# Changes to a nanobody against a SnoaL-like domain-containing protein

The target is a SnoaL-like domain-containing protein: MTASTLADQYFATWNAADADRRAELIASTWTADATFQDPSFEATGPDELNKLIGAAQQLFPGLSFVRVGNIDEHHGYLRWTWHLKAEGQEPVAGGTDIVILAADGKIQKLIGFHDFAPAH

The starting nanobody, numbered sequentially rather than by an antibody scheme: DVQLVESGGGLVQPGGSLRLSCAASGFVSLISIMGWFRQAPGKEREFIGAIMIRDDSTFYAVSVKGRFTISRDNSKNTLYLQMNSLRPEDTAVYYCAAMAESSSTGSATVYWGQGTLVTVSS

Predicted complex (target, then binder):
Amino acid sequence: MTASTLADQYFATWNAADADRRAELIASTWTADATFQDPSFEATGPDELNKLIGAAQQLFPGLSFVRVGNIDEHHGYLRWTWHLKAEGQEPVAGGTDIVILAADGKIQKLIGFHDFAPAH
Amino acid sequence: DVQLVESGGGLVQPGGSLRLSCAASGFVSLISIMGWFRQAPGKEREFIGAIMIRDDSTFYAVSVKGRFTISRDNSKNTLYLQMNSLRPEDTAVYYCAAMAESSSTGSATVYWGQGTLVTVSS
């Protein structure tokens, strides 16, 4: 699986409203014991991750997570940048994720950082 | 596990200011994100802004950036929305929301308040 395909599946997961569809995307994208951590939340395993994403979608209705720029890769580590925005609007938030791949190319660990919280 | 109660809504003239409050109670130590939303009649709920409890970083929708400010009082578990330069299109029911881990399951859940009406009209 290419880094681009993995990233597309990851962001499709965050943008998929249907919990069963998210579960399918998570199973194809993440290892069974994978972890997600950012400044606010953490999740371990597919069920926790699916619930986290579902809850986040309720908090940001009408907004999508969109990857921006290139994907950097070395030694099984990926780095990508994303924006949170409504279609055709300026982003309300942005972040950078560090992704650690398992031997099978699935996400084993994701560590998120926020690049901007727009000022008042 | 978490209860949210908004207050401070009312009638205000265009160009005026209003401050909304959202009091959180229950298992408030599990809250990681709080936010403000609004819904005008016949429209979908619109994101206004959010605050990350860990570091107080804030995010705002473009429609309110520069006019609205989110803040909080940790000692009272209260979230605020300061609304300045109000316009008729800001008329809506305003909702507070919190994303927190459930104390019983450990899973992330979103809690909503009942809403408070803001009317901007001369």

All structures and binding outcomes here are computed predictions, and no experiment stands behind them.

1. The binder's T58, in CDR2, rests against H120 in a target loop. What does T58L do to how well the binder recognises the target? Predicted recognition looks essentially the same, so the starting design remains the current lead. The leucine finds no lasting partner, which suggests that the contact with H120 is worth little.

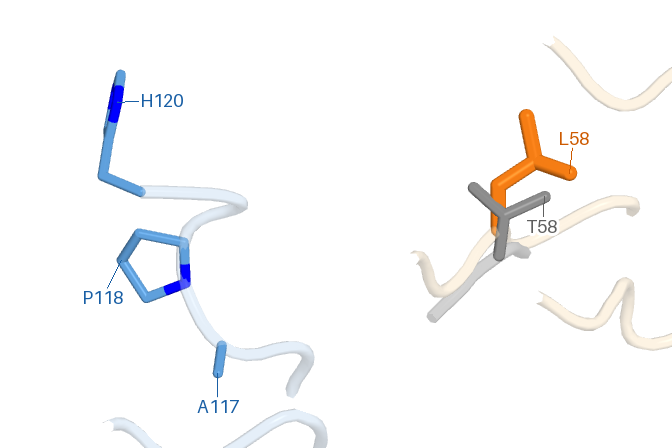
T58L beside target A117, P118 and H120, with the old side chain gray, the new one orange and target residues blue. Here and below, any dashes link polar atoms that lie close in one sampled model; the text counts only contacts that most of the models share.

2. Suppose we can afford only changes that improve binding. Does S57R qualify, replacing a CDR2 serine that just grazes target A117? It does: predicted binding rises greatly, and this becomes the current lead. The arginine hydrogen-bonds to the backbone of target H114 and F116 and lies against F116. Its length probably brings hydrogen-bond donors to groups that serine cannot reach.

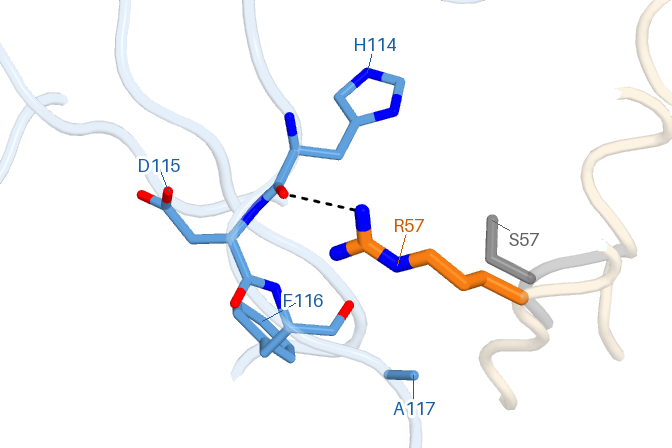
S57R with target H114, D115, F116 and A117.

3. In CDR1, I33 sits against target F41 and L59. Does I33Y compromise recognition? Yes, predicted recognition suffers badly. The tyrosine keeps both partners and adds target F60, but contacts shift around it. Binder M52 and M99 pick up target S40 and L52, while binder S32, F47 and F59 lose F41, L63 and V92, respectively. The ring may be too bulky to let its neighbours settle.

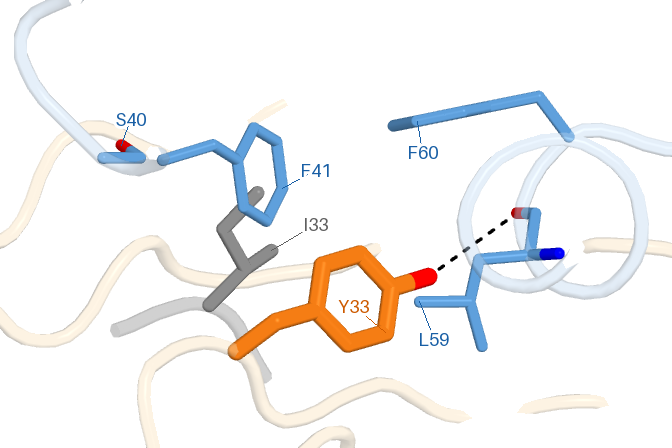
I33Y with target S40, F41, L59 and F60.

4. M99 in CDR3 nestles among target F41 and the helix residues A55, A56 and L59. Would M99D be likely to loosen the binder's hold? Yes, the predicted hold is far weaker. The binder can no longer be placed reliably, so there are no new contacts to read. Burying a short, charged side chain in this hydrophobic patch probably costs too much.

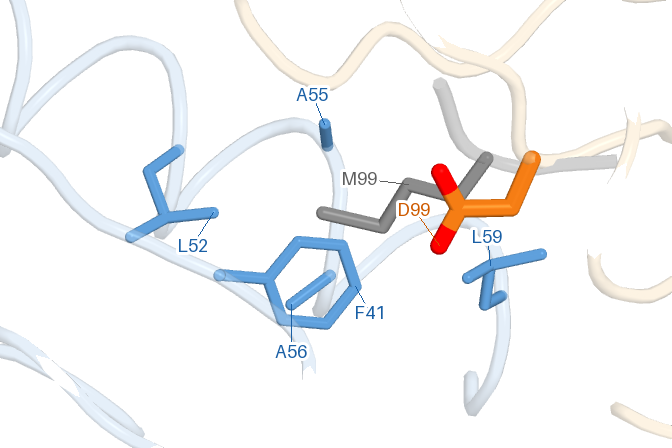
M99D with target F41, L52, A55, A56 and L59.

5. S32 in CDR1 hydrogen-bonds to the backbone of target S40 and touches S40 and F41. True or false: S32D makes a weaker binder? True, it is predicted to be much weaker. No trustworthy bound arrangement emerges, so the reason is a guess: a negative charge may be unwelcome near backbone oxygens and the target's acidic E42.

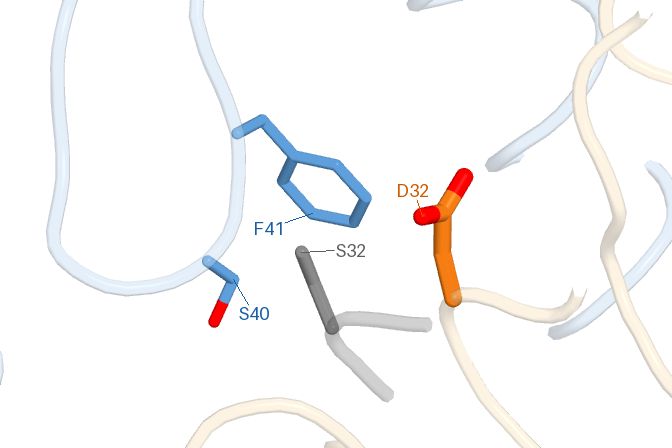
S32D with target S40 and F41.

6. In the current lead, CDR2's T58 brushes target A117 and P118, and CDR3's T109 brushes A55. How does T58P/T109V affect recognition? It is predicted to stay about the same, and neither change is kept. The proline makes no stable contact, and the valine still only skims A55. Both positions seem peripheral.

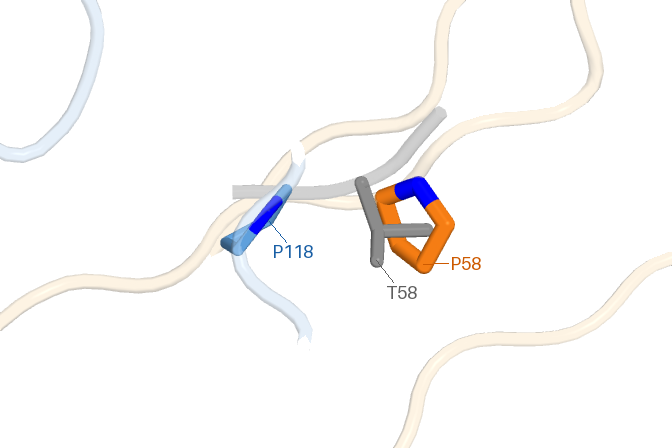
T58P with target P118.

7. The binder's R57 bonds to the backbone of target H114 and F116 and leans on F116. Would R57M earn a place in a budget reserved for better binders? It would not, as predicted binding falls steeply. Methionine scarcely reaches either residue, and binder S32 also loses its hydrogen bond to target S40. With serine and methionine both faring poorly, arginine's polar tip appears to matter beyond mere length.

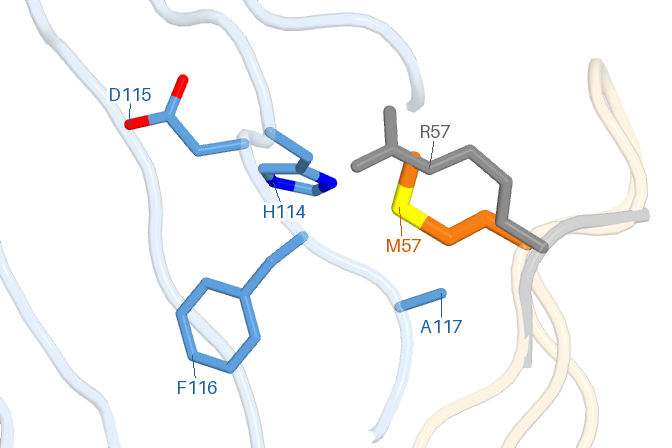
R57M with target H114, D115, F116 and A117.

8. R54 in CDR2 lies against P39 in a target loop. Is recognition compromised by R54K? Yes, the prediction is worse. Lysine retains the positive charge but makes only glancing contact with P39. Arginine's longer reach and flat end group probably suit the proline ring better.

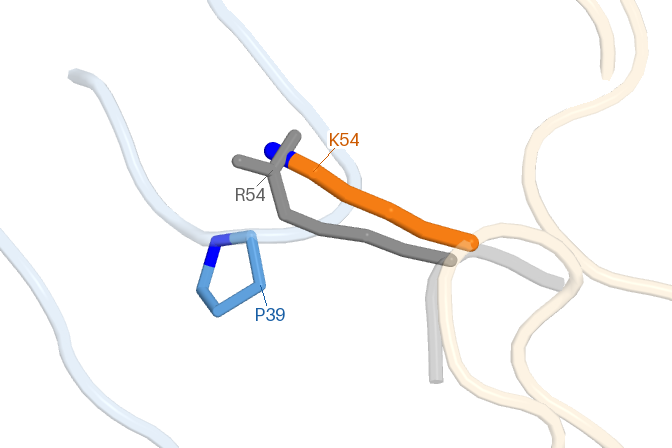
R54K with target P39.

9. In CDR3, E101 has no settled contact with the target, and S107 only grazes target K51. Is E101R/S107D likely to weaken the hold? No, the hold is predicted to tighten, and both changes enter the current lead. R101 hydrogen-bonds to the backbone of target E42, while D107 presses against K51 and forms a salt bridge with it. Each plausibly suits the local charge, but they arrive together, so neither can take the credit alone.

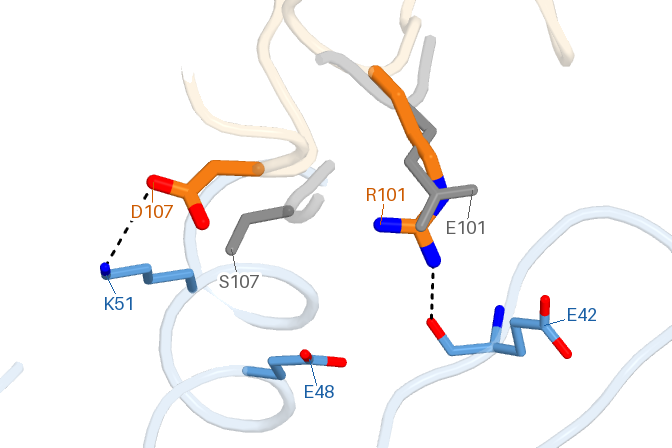
E101R/S107D with target E42, E48 and K51.

10. The binder's F59, in CDR2, meets target F60, V92 and A93. True or false: F59W weakens binding? True, and the predicted loss is large. Tryptophan keeps F60 and V92 but gives up A93. In the binder's framework, F47 parts from target F60 and L63, and V62 from E90, while binder D107 comes close to the like-charged target E48. The larger ring seems to push the binder out of position.

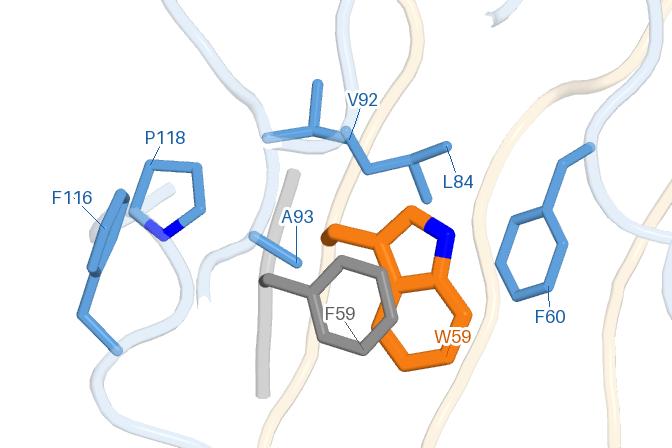
F59W with target F60, L84, V92, A93, F116 and P118.

11. V110 in CDR3 rests on a target helix at A55, Q58 and L59. If only improvements are worth paying for, does V110I qualify? No, predicted binding goes down. Isoleucine touches the same residues, so the contacts do not explain the loss.

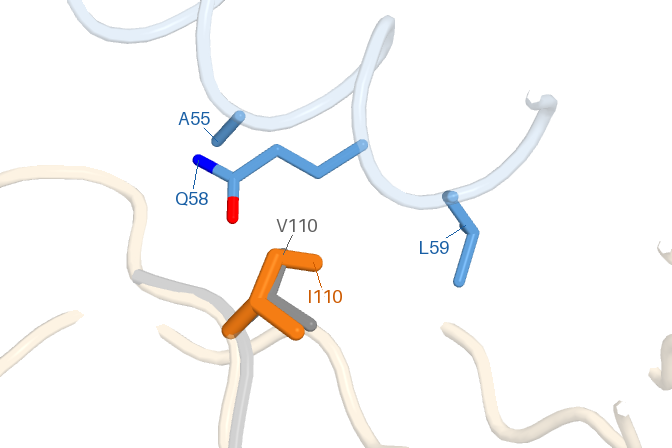
V110I with target A55, Q58 and L59.

12. A108, also in CDR3, touches target L52. Does A108W compromise recognition? No, predicted recognition improves, and this variant becomes the current lead. Tryptophan keeps L52, reaches target F41 and hydrogen-bonds to the backbone of E42. Binder R101 also gains salt bridges with target E42 and E48. The ring probably fills space that alanine leaves empty, and it may help position the arginine.

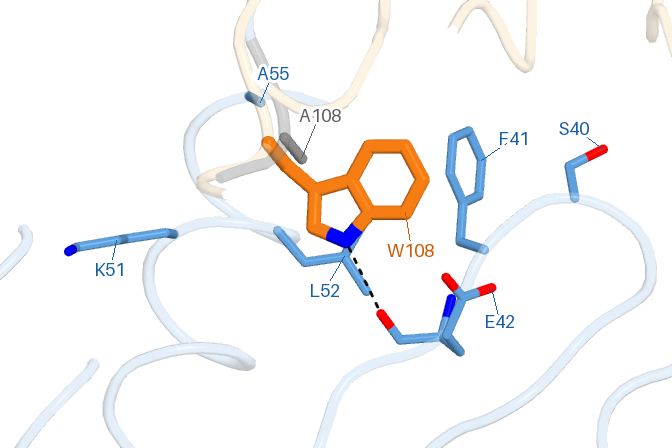
A108W with target S40, F41, E42, K51, L52 and A55.

13. The binder's S32 still bonds to the backbone of target S40 and touches S40 and F41. Would S32R be likely to loosen the hold? Probably not: the predicted hold is about the same, and serine stays. Arginine preserves the backbone bond and the F41 contact and adds a salt bridge to target E42, against which binder W108 now rests. However, binder R57 loses its bond to target H114, so gains and losses may cancel.

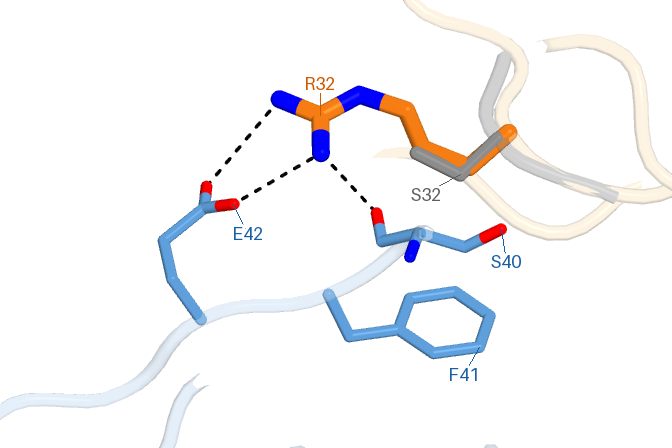
S32R with target S40, F41 and E42.

14. The binder's V110 continues to cover target A55, Q58 and L59. Is it true that V110Y makes a weaker binder? It is, according to the prediction. Tyrosine keeps A55 and Q58 but loses L59, and a new hydrogen bond from binder R45 to Q58 apparently fails to compensate. Taken with V110I, this suggests a site that suits valine better than larger side chains.

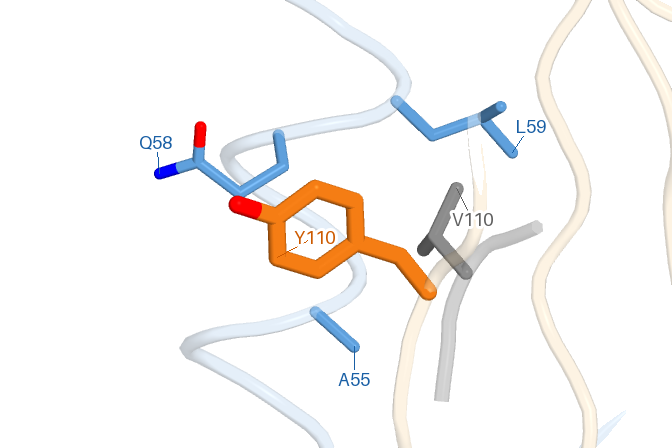
V110Y with target A55, Q58 and L59.

15. Consider again the binder's S32, lying against target S40 and F41 and bonded to the S40 backbone. True or false: S32T weakens binding? False, predicted binding hardly shifts, and the current lead stands. Threonine retains the bond and the contact with S40 but loses F41, while binder W112 gains a hydrogen bond to target Q58. Serine, arginine and threonine can all donate a hydrogen bond, unlike aspartate, which may be what this position requires.

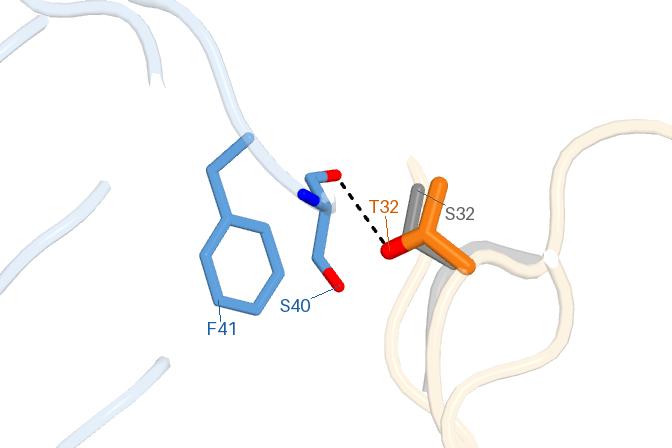
S32T with target S40 and F41.

The best design overall comes from trial 12 and carries S57R/E101R/S107D/A108W. It is predicted to bind far better than the start, and its interface is modelled with confidence.

Its sequence is: DVQLVESGGGLVQPGGSLRLSCAASGFVSLISIMGWFRQAPGKEREFIGAIMIRDDRTFYAVSVKGRFTISRDNSKNTLYLQMNSLRPEDTAVYYCAAMARSSSTGDWTVYWGQGTLVTVSS

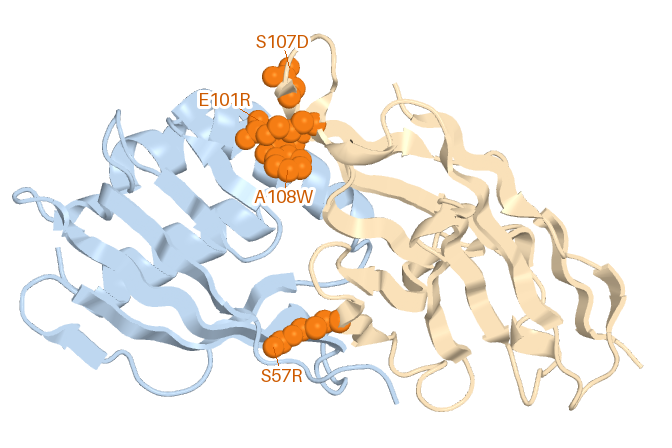
The whole final complex, with the target pale blue, the binder pale orange and the side chains that differ from the start as orange spheres.

What, then, does this target want from a binder? The predictions favour a closely fitted hydrophobic centre, with binder I33 and M99 against target F41 and L59, binder F59 against F60, V92 and A93, and a compact V110 on the helix. The binder's framework residues F37 and F47 extend that surface, though no trial changes them. Extra bulk is favoured at binder position 108, where tryptophan spans target F41 and L52.

Around that centre, the predictions favour hydrogen-bond donors facing the target's backbone, above all arginine at binder position 57, along with a donor such as serine at 32. Arginine is preferred to lysine at 54, and the binder pair R101 and D107 complements target E42, E48 and K51. Binder positions 58 and 109 seem indifferent to the changes tried. The predictions argue against larger side chains at 33, 59 and 110, against aspartate at 32 or 99, and against assuming that a conservative change is harmless.